The site considered here, on the RNA-binding protein KhpA from Chloroflexota, posed a problem of mixed chemistry. Its helices presented phenylalanine, leucine, valine and several alanines, which offer a partner nonpolar surface but no side-chain hydrogen bonds. Among and around them lay arginines, acidic residues and backbone groups that are costly to shield from water without a polar partner. A binder had to cover the first kind of surface while satisfying the second. All structures and binding effects described below were computed rather than measured.

The target sequence was: MRAFLEFIVRALLDDPSAVQIRELRRGPVIRYILKAPPGEMGRLIGREGHLAEAIRQVMRAAAPPHRKVDLRIEPLE

The starting design, an 89-residue minibinder, was: MRRYYFELVTSSGRRWRIVLERDGDEVSVRAEDGEELSRYLRSFAEGMVEVNVERRDEERKLEVALRARGPDGRVEELVFRLPLELLEQ

Predicted starting complex, target first:
């Protein structure tokens, strides 16, 4: 999962090295938190949130049937 | 070290081959013509309106089809098949 998110970040952002990717495991749920500079948030979210939702659909489709994955995109600070 | 390969194919016939390498917590991404790919993907993402994802367990792939509307109103499609192992790690 992390490698896929790294690909997205490197493909879409001007400064991918500024992005922090954290993984938090809470029972059946794995949460990924992408912290990006505020000026680059729009590139990860996309128009009307379409890109963020596409990333979530990929992650959910790859997860085992009884495991949930969650993606959050947050500004640095 | 593990390596993962996948290909991005556009409806116009353009193709990029991606190599992802993972060594512990370190991830590297390589693509031939990577700058051109990044510019294309940034433009595509700005117009993106639709995603379809299909899990193919027998092939151990996740098939992703993205559609984007360009500035001229035409819809472009980008398809790629991700190894499930890439996403399960």
């Amino acid at each position: 999962m992390r490698a896929f998110l790294e690909f997205i970040v490197r493909a879409l952002l001007d400064d991918p090295s500024a992005v922090q990717i954290r993984e938090l495991r809470r029972g059946p749920v794995i949460r990924y938190i992408l912290k990006a500079p505020p000026g680059e948030m729009g590139r990860l979210i996309g128009r009307e949130g379409h890109l963020a939702e596409a990333i979530r659909q990929v992650m959910r489709a790859a997860a085992p049937p009884h495991r949930k994955v969650d993606l959050r995109i947050e500004p640095l600070e | 070290m593990r390596r993962y390969y996948f290909e991005l194919v556009t409806s116009s016939g353009r193709r990029w081959r991606i190599v992802l390498e993972r060594d512990g917590d370190e991830v590297s991404v390589r693509a031939e013509d990577g700058e051109e790919l990044s510019r294309y993907l940034r433009s595509f993402a700005e117009g993106m309106v639709e995603v379809n994802v299909e899990r193919r367990d027998e092939e151990r792939k996740l098939e992703v089809a993205l559609r984007a509307r360009g500035p001229d109103g035409r819809v472009e499609e980008l398809v790629f098949r991700l190894p499930l192992e890439l996403l399960e790690q």

Initially, the binder's strands placed F6, L8, I18 and V29 against target F7, and V51, V53, L62 and V64 along the target helix bearing A54, Q57, V58 and A61. Binder R42 formed a salt bridge with target D14, while L86 and L87, in the binder's second helix, met the target's N-terminus. Substitutions, all in the binder, were made in pairs on the best design so far, and each new design was compared with it.

With F6Y and S38Y, predicted affinity decreased. Binder F6 had packed against target F7, whereas the tyrosine made no steady contact, perhaps because its hydroxyl suited that nonpolar spot poorly. In the binder's first helix, Y38 lay against target R10 and A11, which serine had only grazed, but the backbone hydrogen bond to R10 shifted from binder V27 to V29. Neither substitution was kept.

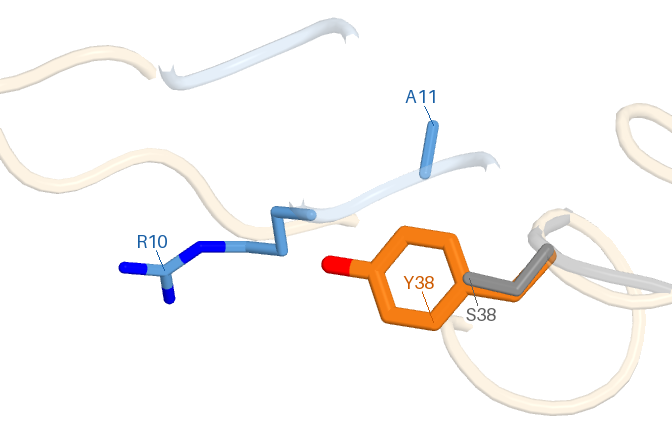
S38Y is shown beside target R10 and A11, with the old side chain gray, the new one orange and target residues blue. Only one of the repeated predictions is pictured each time, with dashes for its possible hydrogen bonds; the text follows the consensus of the predictions, so the two can differ.

The design carrying L8W and L86W was expected to be a weaker binder. W8 retained the contact with target F7, and W86 moved from target A3 to F4 and F7. Binder F6 and I18 both lost their hold on F7, suggesting that the bulky indoles displaced existing packing rather than adding to it.

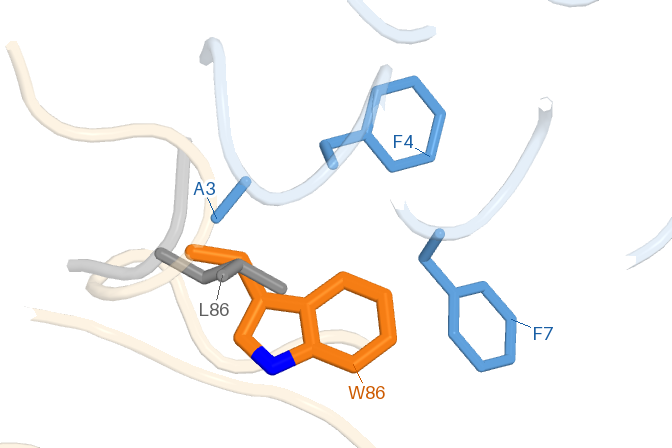
L86W is shown with target A3, F4 and F7.

M48F with R55Y decreased predicted affinity sharply, and no reliable complex emerged. The flexible binder loop residue M48 had rested on target H50, L51 and A54, while R55, on the fourth strand, had hydrogen-bonded to the backbone of target A61 and A62. A rigid ring may have fitted poorly at either place.

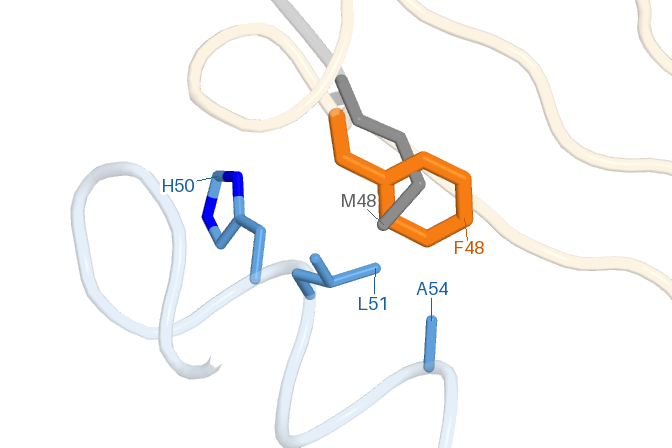
M48F is shown with target H50, L51 and A54.

R55N and E88Q left predicted affinity essentially unchanged and were not retained. The shorter N55 gave up arginine's hydrogen bonds and merely brushed target A61, while Q88, in the second helix, gained one to the backbone of target A62. The new amide donor may have offset the loss.

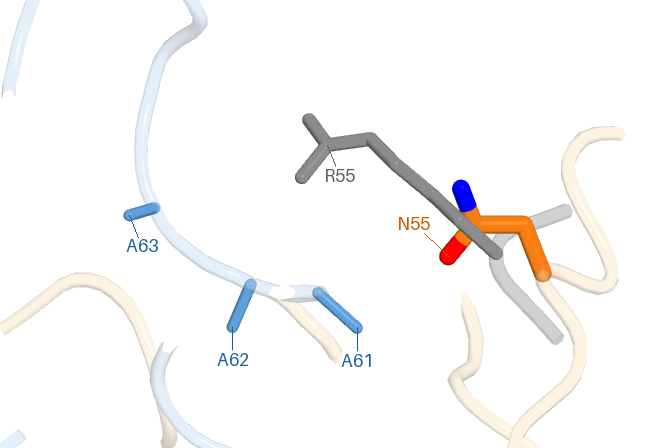
R55N is shown with target A61, A62 and A63.

After A45R and V49P, the design was expected to be a much weaker binder, and it could not be placed with confidence. Binder A45, in the first helix, had sat at the margin of target L12 and L51, a nonpolar setting for a long, charged side chain. Proline at 49, near target H50, removed a backbone NH from the fourth strand. Either could have been responsible.

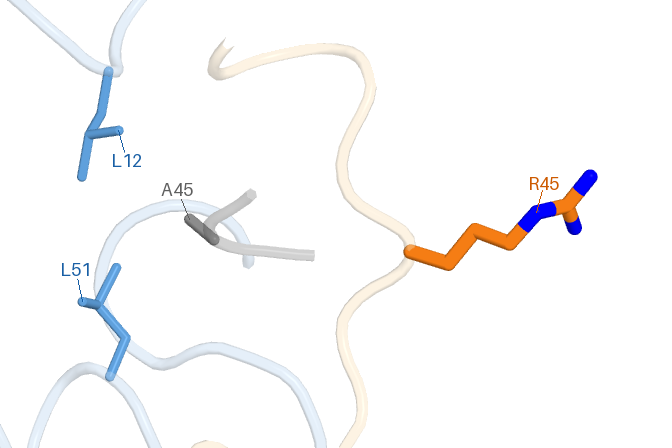
A45R is shown near target L12 and L51, with the variant laid onto the earlier design's pose.

R22V and S38N increased predicted affinity, giving a new best design so far. On the second strand, V22 lightly touched target A3, where arginine had made no steady contact, and N38 packed against target A11 more fully than serine had. Closer packing may have helped, as may the removal of a positive charge facing an arginine-rich target, but the two contributions were not separated.

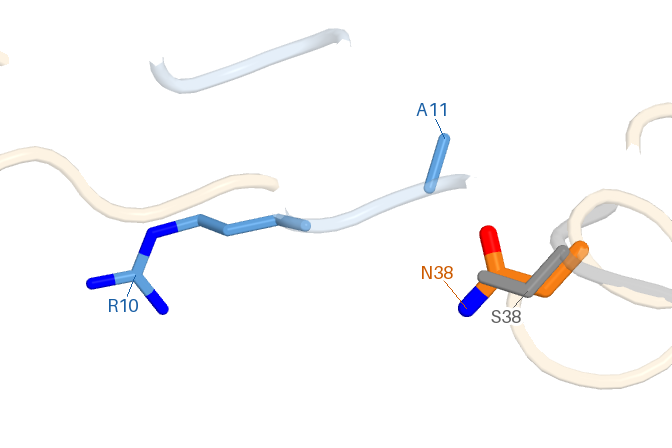
S38N is shown with target R10 and A11.

Predicted affinity decreased when Y40I and N52D were added. Neither position, in the first helix and fourth strand respectively, held a steady target contact before or after. However, binder M48 slid from target L51 and A54 toward R47 and E48, and binder V27 left target A3, so the effect was probably indirect.

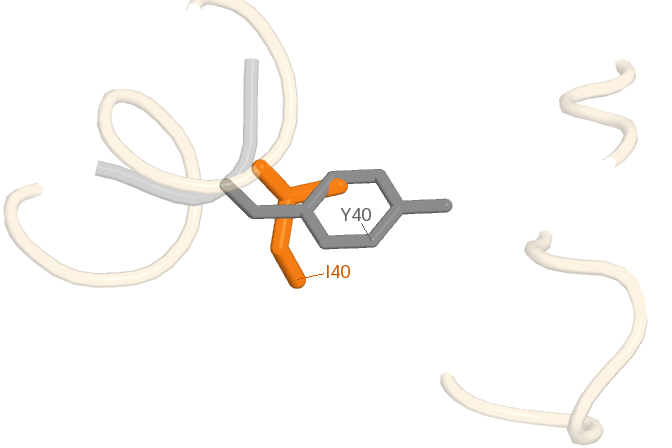
Y40I is shown, with no target residue close enough to be drawn.

The conservative pair I18L and L41M was expected to give a weaker binder. L18 still packed on target F7 from the second strand, but M41, in the first helix, lacked leucine's faint contact with that ring. Binder N38 lost target A11 and binder L87 lost target V58, although L84 and L86 gained contacts. These mixed changes did not clearly explain the result.

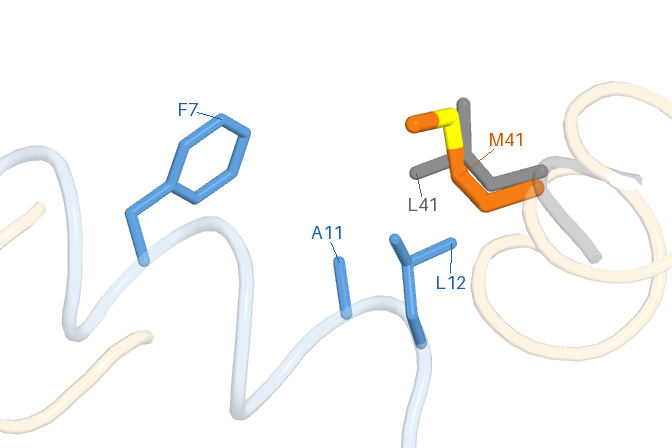
L41M is shown with target F7, A11 and L12.

V27F and V49A made no appreciable difference to predicted affinity and were set aside. On the third strand, F27 added target R2 and R10 to valine's packing on A3 and E6, and binder D25 formed a salt bridge with R2. A49, like valine, just reached target H50. Packing lost at target F7, A11 and A54 may have cancelled the gains.

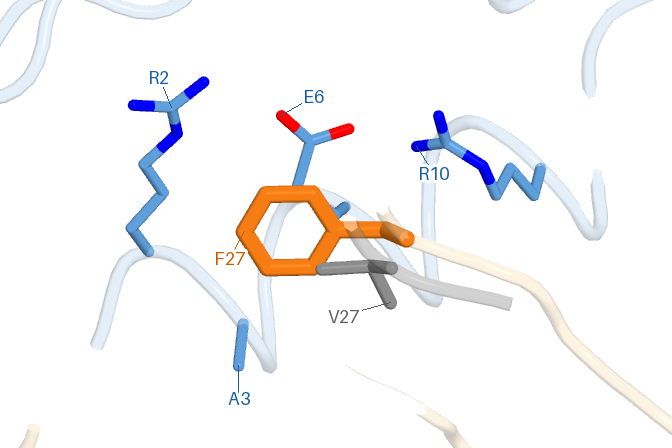
V27F is shown with target R2, A3, E6 and R10.

With I18A and V49N, predicted affinity stayed about level, and the pair was not adopted. The short A18 lost touch with target F7, while N49 packed against target H50. Either these changes balanced, or binder I18 was dispensable among the several side chains surrounding F7.

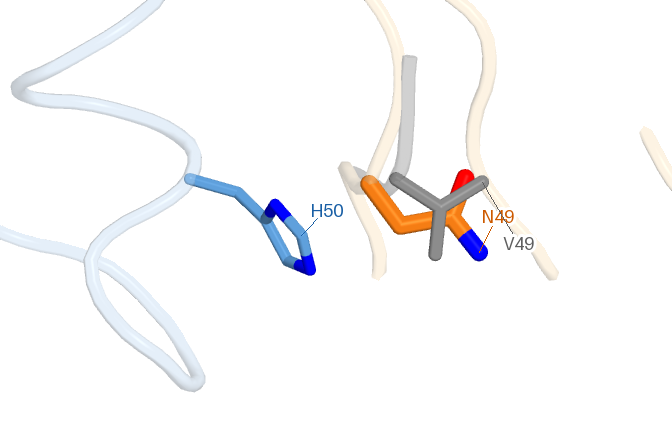
V49N is shown with target H50.

Combining L62Y with L86W decreased predicted affinity greatly, leaving no dependable binding geometry. Binder L62, on the fifth strand, had packed against target V58 and A61, and L86 against target A3. Two large rings may have crowded surfaces that leucines had matched, although the cost of each remained unknown.

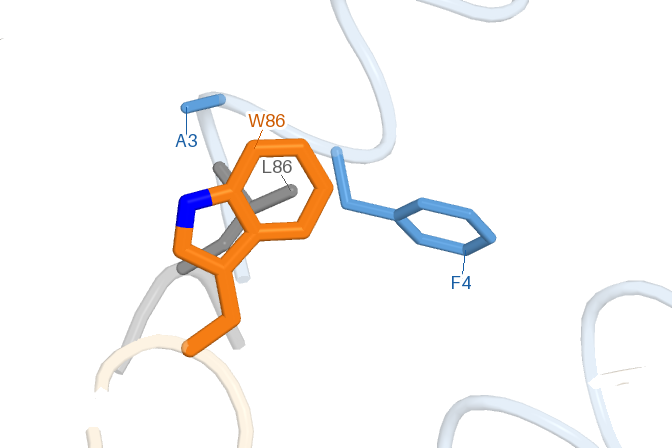
L86W is shown near target A3 and F4, with the variant laid onto the earlier design's pose.

G47Y and V49E were expected to yield a stronger binder, and both were carried forward. Y47, at the end of the first helix, brushed target R47, where glycine had made no steady contact. E49 packed on target H50 and hydrogen-bonded to it through its own backbone, and binder A45 settled against target L12. The improvement plausibly reflected better seating of this edge, despite binder M48 leaving target A54.

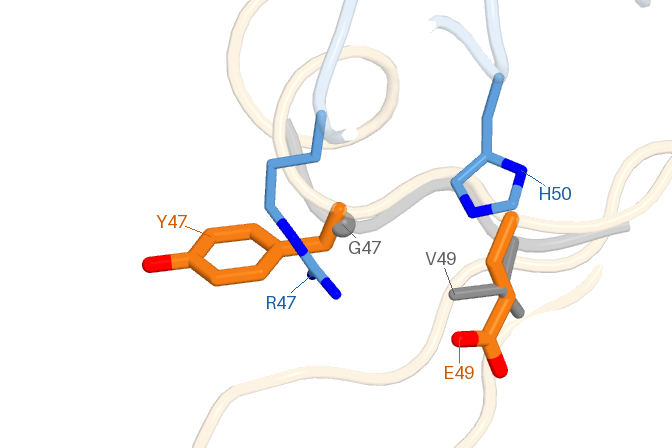
V49E and G47Y are shown with target R47 and H50.

L62V and F80M increased predicted affinity, and this became the best design so far. V62 only skimmed target A61, giving up leucine's packing on V58 and A61, and position 80, on the sixth strand, made no steady contact as either residue. Binder L86 gained target F4, but several other contacts lapsed. The smaller side chains may have eased internal packing; the contacts alone did not account for the gain.

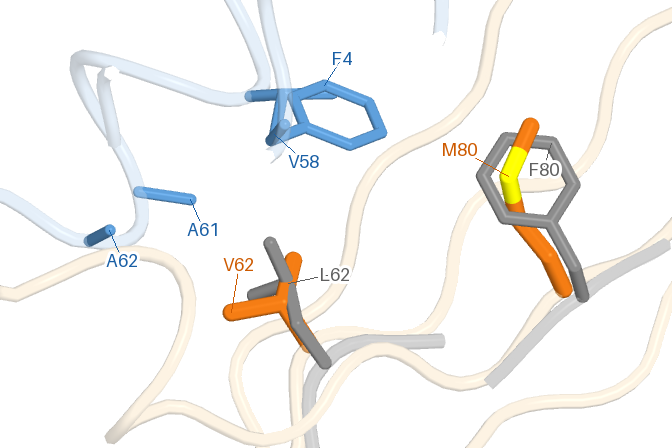
L62V and F80M are shown with target F4, V58, A61 and A62.

Y47G with M48L produced little change in predicted affinity and was not kept. L48 packed on target H50 and L51 as methionine had, and glycine grazed target R47 as tyrosine had. The tyrosine ring therefore seemed inessential, unless leucine had compensated for its removal.

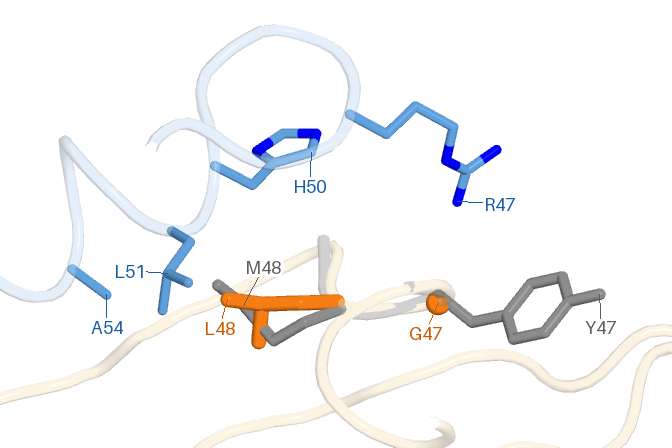
M48L and Y47G are shown with target R47, H50, L51 and A54.

The design with M48L and E49R was expected to bind about as strongly as its parent, which was retained. Leucine again reproduced methionine's contacts, and R49 touched target H50 as lightly as E49 by then did. Tolerance of a charge reversal argued against a specific need for the carboxylate.

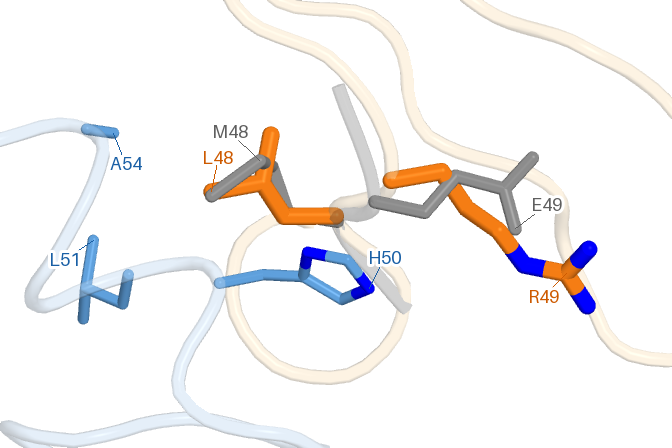
M48L and E49R are shown with target H50, L51 and A54.

V53A and L86F were expected to make a far weaker binder, for which no trustworthy pose was found. Binder V53 had covered target Q57 and V58, and L86 had packed against target A3 and F4. Alanine may have left a gap at one site, or phenylalanine may have overfilled the other.

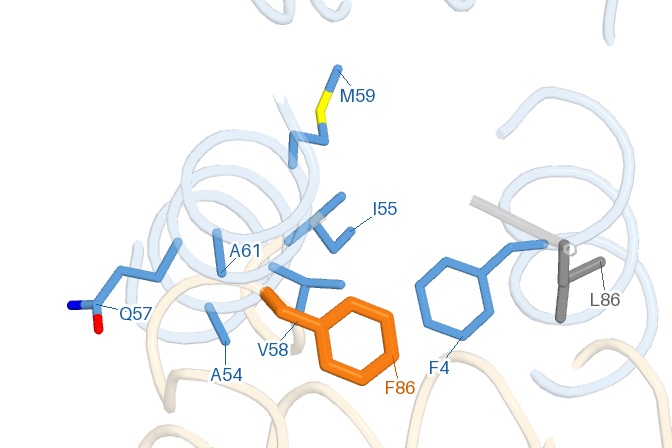
L86F, with the variant laid onto the earlier design's pose, is shown among target residues including F4, A54, Q57 and V58.

On introducing Y47K and L87I, predicted affinity decreased. I87 preserved leucine's contacts with target M1, F4, V58 and A62. The backbone of K47 hydrogen-bonded to target R47 and binder E49 gained a salt bridge to it, but binder E46 lost its own bond there, and packing on target A11 and Q57 lapsed. A positive charge near arginine, or a β-branched residue in a helix, may have outweighed the new interactions.

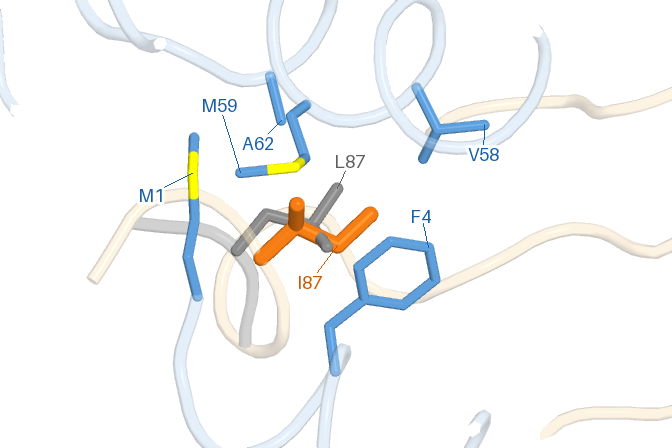
L87I is shown with target M1, F4, V58, M59 and A62.

The best design overall thus carried R22V, S38N, G47Y, V49E, L62V and F80M. It was expected to be a far stronger binder than the starting design, and its interface was modelled with confidence.

Its sequence was: MRRYYFELVTSSGRRWRIVLEVDGDEVSVRAEDGEELNRYLRSFAEYMEEVNVERRDEERKVEVALRARGPDGRVEELVMRLPLELLEQ

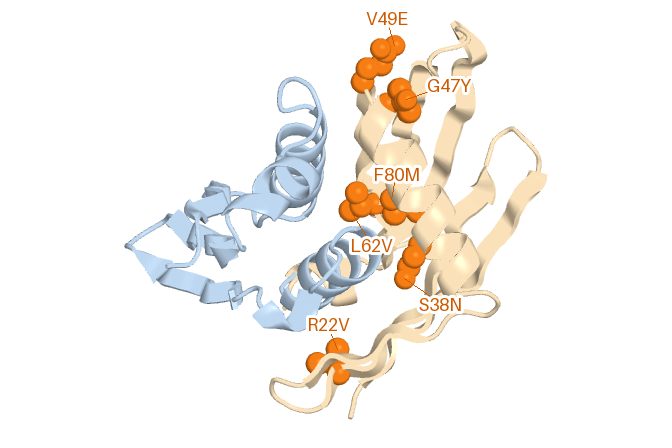
The whole final complex is shown with the target pale blue, the binder pale orange and the side chains that differ from the start as orange spheres.

Taken together, the predictions favored close nonpolar coverage of the target's helices. Binder F6, I18, L20 and V29 surrounded target F7; V51, V53 and V64 covered target A54, Q57 and V58; and L82, L86 and L87 enclosed target F4, with the latter two also hydrogen-bonding to the backbone of target M1. Small or medium side chains suited the remaining patches: N38 against target A11, A45 against target L12, methionine or leucine at 48 against target H50 and L51, and valine at 62. Polar anchoring came from binder R42, which paired with target D14 and the neighboring backbone, and R55, which bonded to the backbone of target A61 and A62. Binder positions 27 and 49 accepted varied side chains.

The predictions disfavored designs with aromatic replacements at binder positions 8, 48, 55, 62 or 86, and most consistently at 86. Designs with tyrosine at 6 and 38, arginine at 45, proline at 49 or alanine at 53 also fared poorly. Because substitutions were always paired, these cautions applied to combinations rather than to isolated residues, but the general preference was for preserving the aliphatic packing and making modest adjustments around it.